# Shaping an antibody against a MarR family regulator

A lone cysteine sits on a helix in this site, between a proline and an arginine, with lysines and more arginines nearby. It belongs to a MarR family transcriptional regulator from Velamenicoccus archaeovorus, and our binder is an antibody Fv. Every structure and binding outcome here is a computational estimate, and none has been measured.

Target sequence: MSQLMPTIMRGILKRHADEVTSGEITISQYLVMEMLRRKGAMKMTQIALEMGITLPAATGLIDRLHGTKILDRLYDQDDRRVVRIHLTPKGCRLFLQLSRKREKMVKHIFGKISEEERQTYLKILRKIRDVIYEKP

Starting binder: VH: QVQLQQSGAELARPGASVKLSCKASGYTFTGVTFNWVKQRTGQGLEWIGEIDARHDDTYYNEKFKGKATLTADKSSSTAYMQLSSLTSEDSAVYFCTRSDYHSKDYYLYFAYWGQGTLVTVSA VL: QAVVTQESALTTSPGETVTLTCRSSTGAITDFDILNWVQEKPDHLFTGLIGGKGNRIPGVPARFSGSLIGDKAALTITGAQTEDEAIYFCALMLEDPTVFGGGTKLTVL

Here is the predicted structure of the unmutated complex.
Amino acid sequence: MSQLMPTIMRGILKRHADEVTSGEITISQYLVMEMLRRKGAMKMTQIALEMGITLPAATGLIDRLHGTKILDRLYDQDDRRVVRIHLTPKGCRLFLQLSRKREKMVKHIFGKISEEERQTYLKILRKIRDVIYEKP
Amino acid sequence: QVQLQQSGAELARPGASVKLSCKASGYTFTGVTFNWVKQRTGQGLEWIGEIDARHDDTYYNEKFKGKATLTADKSSSTAYMQLSSLTSEDSAVYFCTRSDYHSKDYYLYFAYWGQGTLVTVSA
Amino acid sequence: QAVVTQESALTTSPGETVTLTCRSSTGAITDFDILNWVQEKPDHLFTGLIGGKGNRIPGVPARFSGSLIGDKAALTITGAQTEDEAIYFCALMLEDPTVFGGGTKLTVL
Repeated sequence: MSQLMPTIMRGILKRHADEVTSGEITISQYLVMEMLRRKGAMKMTQIALEMGITLPAATGLIDRLHGTKILDRLYDQDDRRVVRIHLTPKGCRLFLQLSRKREKMVKHIFGKISEEERQTYLKILRKIRDVIYEKP
Repeated sequence: QVQLQQSGAELARPGASVKLSCKASGYTFTGVTFNWVKQRTGQGLEWIGEIDARHDDTYYNEKFKGKATLTADKSSSTAYMQLSSLTSEDSAVYFCTRSDYHSKDYYLYFAYWGQGTLVTVSA
Repeated sequence: QAVVTQESALTTSPGETVTLTCRSSTGAITDFDILNWVQEKPDHLFTGLIGGKGNRIPGVPARFSGSLIGDKAALTITGAQTEDEAIYFCALMLEDPTVFGGGTKLTVL
């Protein structure tokens, strides 16, 4: 058990890098784009908090994406002292392309196991999630 | 209120070019894009392309590459579409529509539409 | 390239709830997709209704709502009114290319 999970996780991450992001962006950059697509515009401090990284590290990720016009820094409409990070239409197009590649990867993996196996796996995952987020 | 004012109807001969305009009032080009859409009589809508003037980015439907050229003038808040090498297949009403990605919590795609510009191509 | 399919026509009555659907040939429409709803009234009067995250465009009546139902996107008009008689288009934004559905003619009798 303790050897199997790290091996599976490394395999999934490698497959994601090979099949989904394909050297176009890093996995961290993909996760920032997903978060922006899901949650909308965010402050840099919110991005750092959600990613579990330092503010300088978040700034570095954003600077590279800003330089390729995948995202934009825009003043908040309600408070011009606040800058929010927005996914541009170019960024949205790239994210949608990559998310469909991820969907294909997931379907391929789950297409190799039976429906009964998938349901058992989901049941186990929900139980593990509940243990992980249980208050001490 | 966001208003999009399109240029007037065009009558052109085959092989000519026309340049349509779409002037936005009340906003700068920050956090917005303009899209162009074709509607032929009795037909649905076809997306032509999108321009993000702030980033100097254009993106075209492959069907319209070589036919349509999108530009913008930030100082006048005006988007343009040039149609070249006109044929009878280009006779349609053309719309500009504005999308806004500046909203804090969501995107407002295809939110605001111009009145349309009729282009008629006849021999 | 995606093909986006809508009902060609629907009929309802004032006060009824009606649901229009939108389906993509490339697969299920998910909450990561950017799908919009637009209304066309006579003389090419186009009005945005629903933005890319199911949000109403400012000024759109509360009776209009966007949602996902199974693999499809849906536009629901709760308590239809006679002025809602129009053609309704959905669009999958920022696909390659962006694609409009064929439109649904809604009649309110």

Binder residues carry H: for the heavy chain or L: for the light chain, and target residues have no prefix. Numbering is sequential along each chain. Each mutant is built on, and compared with, the best design so far: the incumbent.

## 1. H:R54->K and L:D33->S

Does this mutant retain, exceed or fall short of the incumbent's predicted binding? It retains it, and the starting design stays.

In CDR-H2, lysine keeps the salt bridge that arginine makes with D72, though it loses the packing. In CDR-L1, serine gives up the salt bridge to R100 but keeps the backbone hydrogen bond to R37. A new salt bridge from L:D31 to R38 may compensate.

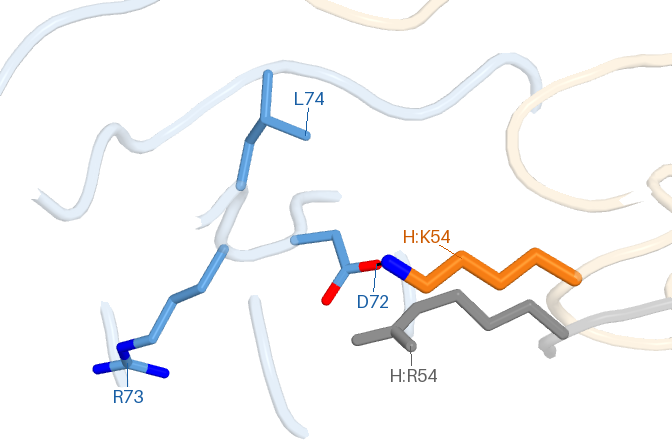
H:R54->K near D72, R73 and L74, with the old side chain gray, the new one orange and target residues blue. In every panel, a dashed line is a polar contact in that particular model; only those that persist from model to model count as bonds in the text.

## 2. H:Y101->S and L:F32->Y

What do these mutations do to predicted binding? They impair it.

H:Y101, in CDR-H3, lies against L74, T88 and P89, hydrogen bonds to D72 and makes a backbone hydrogen bond with H86. Serine only grazes L74. In CDR-L1, the new tyrosine adds a hydrogen bond to E34 but loses the packing against R38. The missing heavy-chain ring is the likelier cause, though either mutation could contribute.

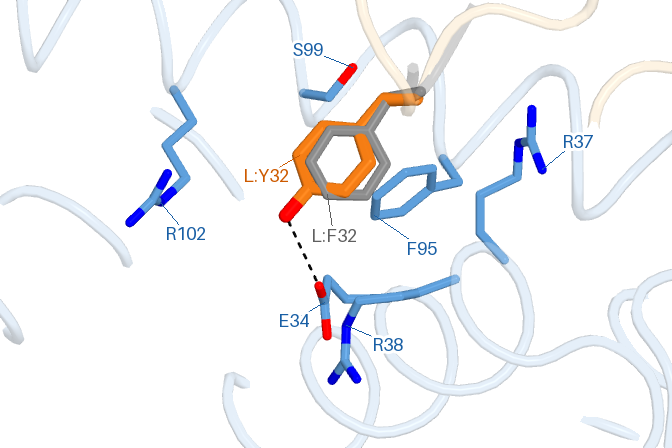
L:F32->Y among E34, R37, R38, F95, S99 and R102.

## 3. H:H102->G and H:K104->Y

Is this mutant predicted to be the better binder? No, it is predicted comparable.

Both positions lie in CDR-H3. Glycine loses histidine's packing against L74 and Q77 and its hydrogen bond to the Y75 backbone. Tyrosine loses lysine's backbone pairing with A41, but also removes a positive charge from beside R84. That relief, plus a new H:D57 salt bridge to K69, may balance the losses.

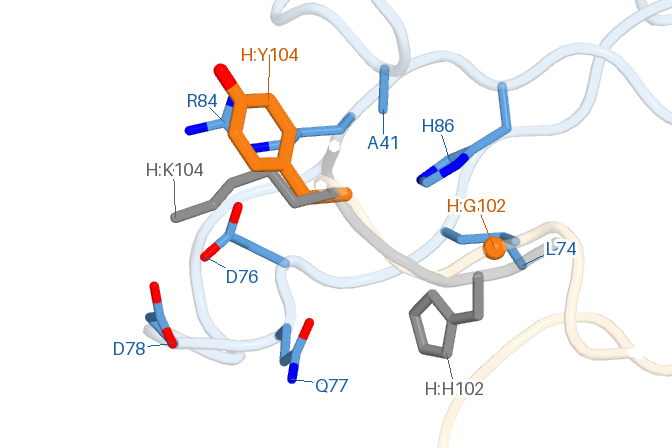
H:H102->G and H:K104->Y with A41, L74, Q77, R84 and H86.

## 4. H:D57->Q and H:H102->L

Should we expect stronger, weaker or similar binding? The prediction is similar binding.

H:D57 in CDR-H2 only skims K69 and K90, as does glutamine. Leucine at H:102 cannot hydrogen bond through its side chain, but rests against L74 and H86. With glycine also tolerated there, the histidine seems dispensable.

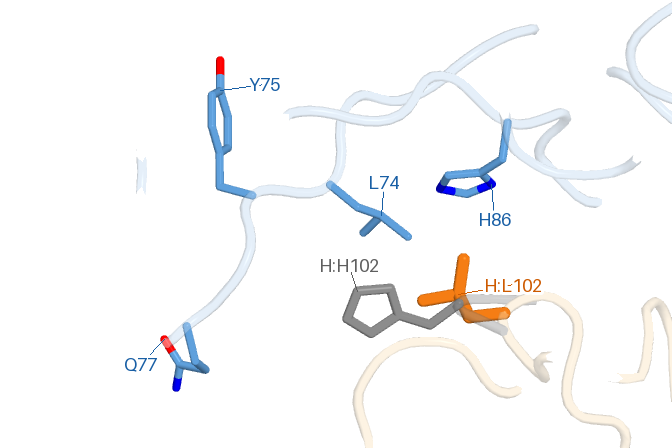
H:H102->L beside L74, Y75, Q77 and H86.

## 5. H:T30->D and H:Y101->G

How does modelled binding respond? It weakens.

H:30, in CDR-H1, stays at the fringe near L74 with either side chain. Glycine at H:101 holds no lasting contact, and neighbouring H:H102 loses its hold on L74 and Y75. The tyrosine may therefore help position the loop as well as cover the target.

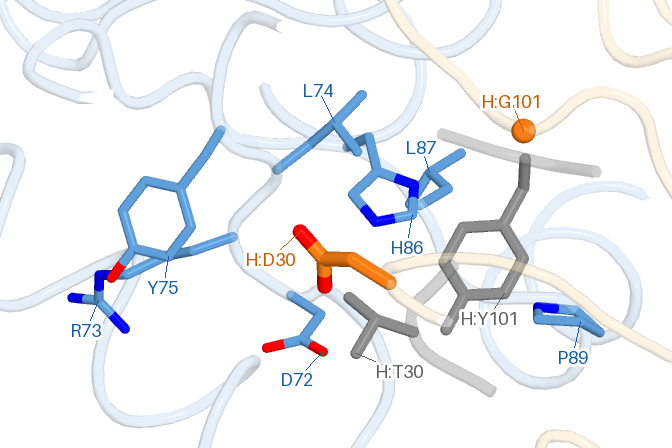
H:Y101->G and H:T30->D with D72, L74, Y75, H86 and P89.

## 6. H:Y101->N and L:T26->N

Does the prediction favor this mutant over the incumbent? No, it favors the incumbent.

L:26, in CDR-L1, makes no sustained contact before or after. Asparagine at H:101 can form hydrogen bonds in principle, yet merely brushes L74 and H86. Polarity alone appears unable to replace a broad ring spanning L74, T88 and P89.

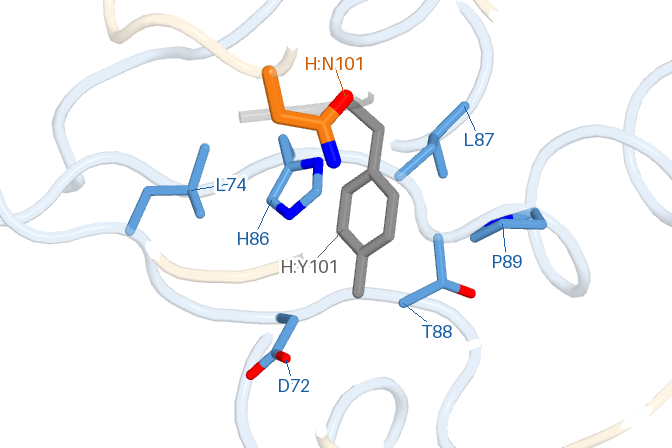
H:Y101->N near D72, L74, H86, T88 and P89.

## 7. H:Y106->Q and L:E95->S

Does this pair match, exceed or fall short of the incumbent's predicted binding? It exceeds it, and both mutations are carried forward in a new incumbent.

H:Y106 in CDR-H3 has no lasting contact, whereas the slimmer glutamine settles against G40. In CDR-L3, serine abandons glutamate's salt bridge to R100 and gains nothing in its place. These contacts do not clearly explain the gain, and neither mutation can take the credit alone.

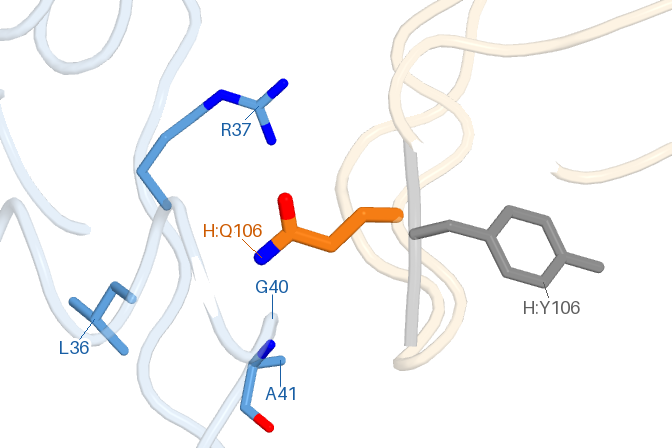
H:Y106->Q near L36, R37, G40 and A41.

## 8. H:Y101->S and L:T26->L

What happens to computed binding here? It declines.

L:26 only grazes R100, as threonine or leucine. Serine at H:101 again trades the tyrosine's network for a faint touch on L74, and H:H102 slips off L74 and Q77. The same loss with a different partner mutation strengthens the case for the tyrosine.

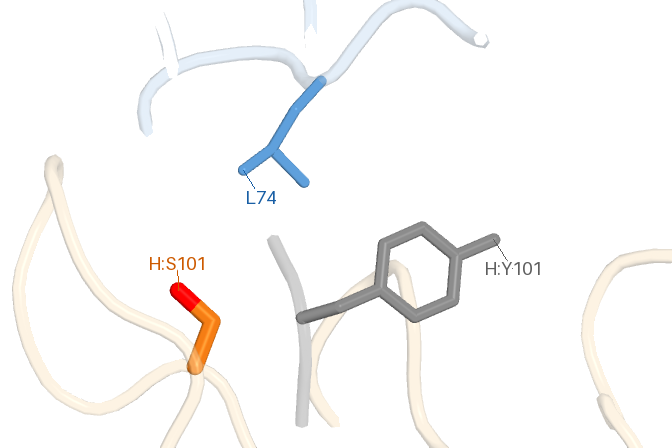
H:Y101->S near L74, with the old binder laid onto the new pose.

## 9. H:H55->L and L:L94->T

Is this mutant expected to bind better? Yes, it is predicted better, and it becomes the incumbent with both mutations.

In CDR-H2, leucine loses histidine's hydrogen bond to D72 but still lies against K69 and D72. Its backbone hydrogen bonds to K69, and H:D56 and H:D57 now engage that lysine too. In CDR-L3, L:94 shifts from P89, C92 and R93 to C92 and L96. A snugger fit around K69 is plausible, but the two effects cannot be separated.

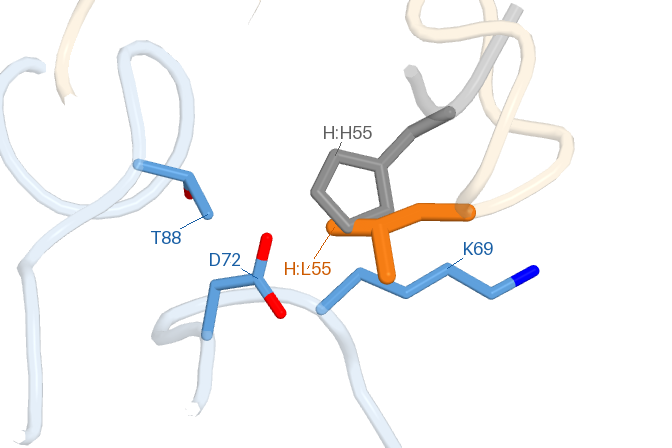
H:H55->L beside K69, D72 and T88.

## 10. H:L55->P and L:T26->A

What is the predicted effect on binding? A severe impairment.

No reliable pose emerges, so there are no new contacts to read. L:T26 only skims R100 in the incumbent, while H:L55 engages K69 through both backbone and side chain. Proline restricts the backbone and lacks an amide hydrogen, so it may distort CDR-H2.

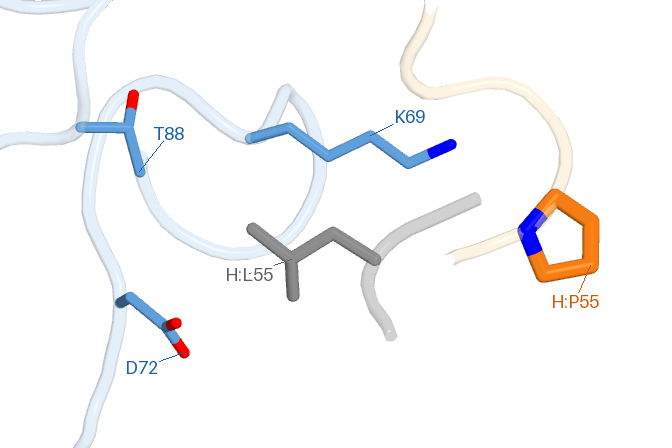
H:L55->P near K69, D72 and T88, with the mutant laid onto the earlier design's pose.

## 11. H:S103->N and L:D96->S

Is this the better binder in the prediction? No, the two are comparable, and the incumbent stays.

H:103 in CDR-H3 remains in glancing contact with Q77 and H86. L:96 in CDR-L3 goes from brushing Q97 to a backbone hydrogen bond with R93. Elsewhere, L:D31 loses its bond to R37 while L:K53 gains one, so the exchanges may simply cancel.

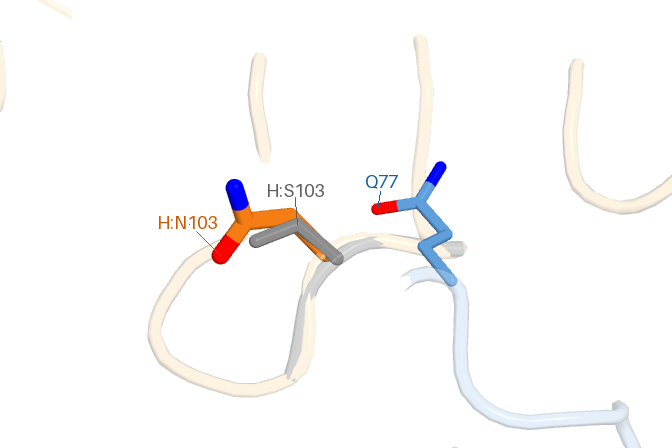
H:S103->N beside Q77.

## 12. L:I34->H and L:M93->Y

Does modelled binding hold, rise or fall? It falls.

Histidine in CDR-L1 keeps isoleucine's contacts with R37 and C92 and adds a hydrogen bond to R37. Tyrosine in CDR-L3 keeps the backbone bond to R93 but loses methionine's packing against P89. L:F32 also leaves R38 and S99. Two rigid rings may fit this helical surface less well than the aliphatic side chains they replace.

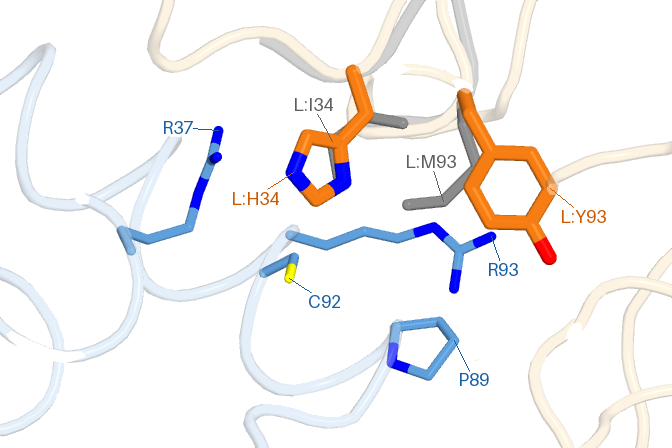
L:M93->Y and L:I34->H with R37, P89, C92 and R93.

## 13. H:K104->N and L:K53->T

What do these mutations mean for predicted binding? It drops sharply.

Each removes a like-charge neighbour, H:K104 from R84 and L:K53, in CDR-L2, from R37. But threonine makes no lasting contact, and asparagine loses the A41 backbone pairing and only brushes K39 and G40. H:Y101 also leaves D72 and T88. Since mutant 3 tolerates losing the A41 pairing, the cause may be L:K53->T or a wider shift in CDR-H3.

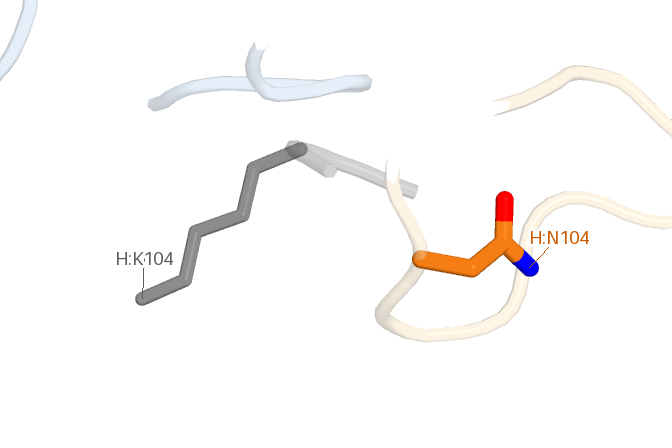
H:K104->N, with the old binder laid onto the new pose and no target residue close enough to draw.

## 14. H:G31->F and L:T26->W

Is this mutant predicted to outdo the incumbent? No, it is predicted worse.

Both rings turn marginal positions into contacts: phenylalanine in CDR-H1 meets L74 and H86, and tryptophan meets R100. Meanwhile H:L55 loses both its packing and its backbone bond with K69. Bulk at the rim may be prying CDR-H2 away.

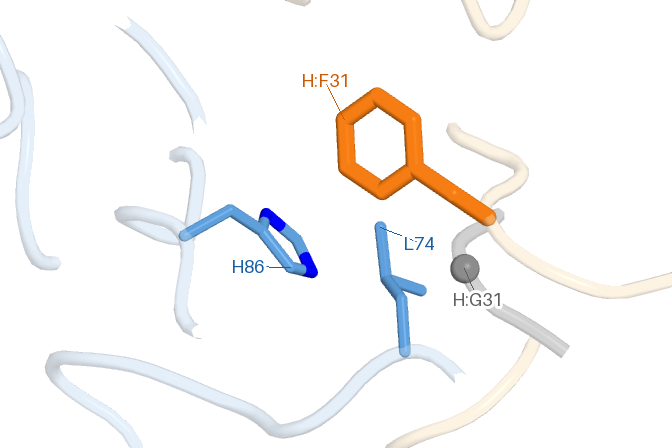
H:G31->F beside L74 and H86.

## 15. H:L55->F and L:F32->Y

Does this mutant keep, beat or trail the incumbent's computed binding? It trails by a wide margin.

Phenylalanine at H:55 reaches H66 as well as K69 and D72, but the backbone bonds from H:55 and H:56 to K69 vanish, and H:Y101 leaves D72. Tyrosine at L:32 gains hydrogen bonds to E34 and R38 while leaving S99. The larger H:55 side chain may crowd its neighbours, although L:F32->Y also appears in the weaker mutant 2.

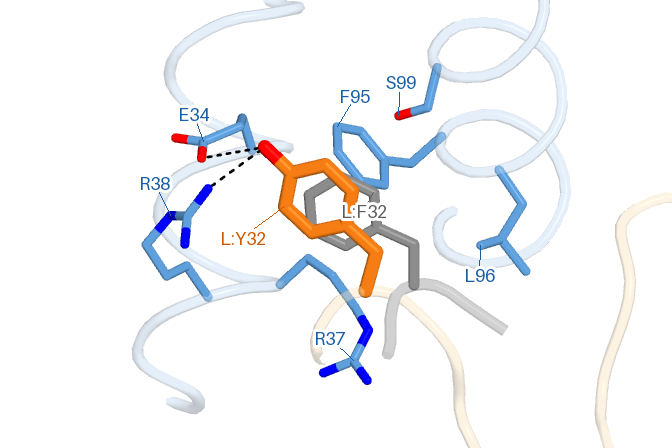
L:F32->Y among E34, R37, R38, F95, L96 and S99.

## 16. H:T33->V and H:R54->P

How is binding predicted to change? It stays about the same, and the incumbent stands.

Valine in CDR-H1 resembles threonine in shape and keeps the contact with P89. Proline at H:54 gives up the D72 salt bridge, and H:Y101 loses D72 as well. New contacts with P89, R93 and R38 may compensate, and the salt bridge appears optional.

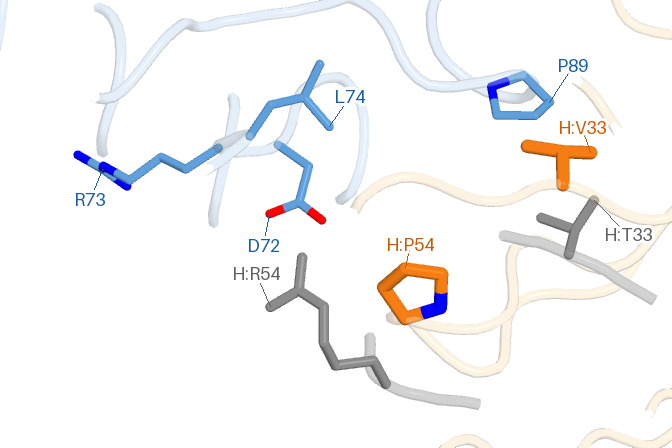
H:R54->P and H:T33->V with D72, R73, L74 and P89.

## The resulting design

The best design is mutant 9, carrying H:H55->L, H:Y106->Q, L:L94->T and L:E95->S. It is predicted to bind better than the start, with moderate confidence in the modelled interface.

Final sequence: VH: QVQLQQSGAELARPGASVKLSCKASGYTFTGVTFNWVKQRTGQGLEWIGEIDARLDDTYYNEKFKGKATLTADKSSSTAYMQLSSLTSEDSAVYFCTRSDYHSKDQYLYFAYWGQGTLVTVSA VL: QAVVTQESALTTSPGETVTLTCRSSTGAITDFDILNWVQEKPDHLFTGLIGGKGNRIPGVPARFSGSLIGDKAALTITGAQTEDEAIYFCALMTSDPTVFGGGTKLTVL

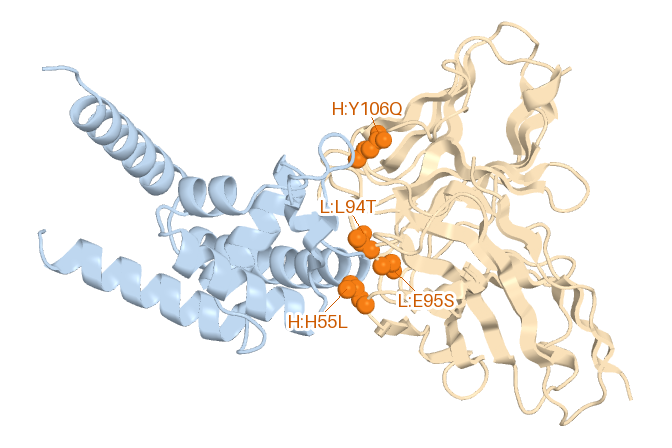
The whole final complex, with the target pale blue, the binder pale orange and side chains that differ from the start as orange spheres.

## What this target wants

The predictions most consistently favor a tyrosine at H:101, spread over L74, T88 and P89. Every mutant with a smaller residue there fares worse, though each carries a second mutation. At K69, they favor leucine at H:55, with backbone hydrogen bonds from CDR-H2. Mutants with proline or phenylalanine there fare far worse.

Around R37, P89, C92 and F95, the favored design keeps nonpolar L:F32, L:I34 and L:M93, alongside small L:T94 and L:S95. It has glutamine at H:106, while H:54, H:102 and H:103 appear tolerant of change.

Charge is a weak guide here: individual salt bridges to D72 or R100 can go without a predicted cost, while replacing both H:K104 and L:K53 does badly despite their positive neighbours. The predictions also discourage the paired rings tried at H:31 and L:26, and at L:34 and L:93, and they do not reward a hydroxyl at L:32. They favor preserving the fit at H:101 and K69 over collecting extra contacts.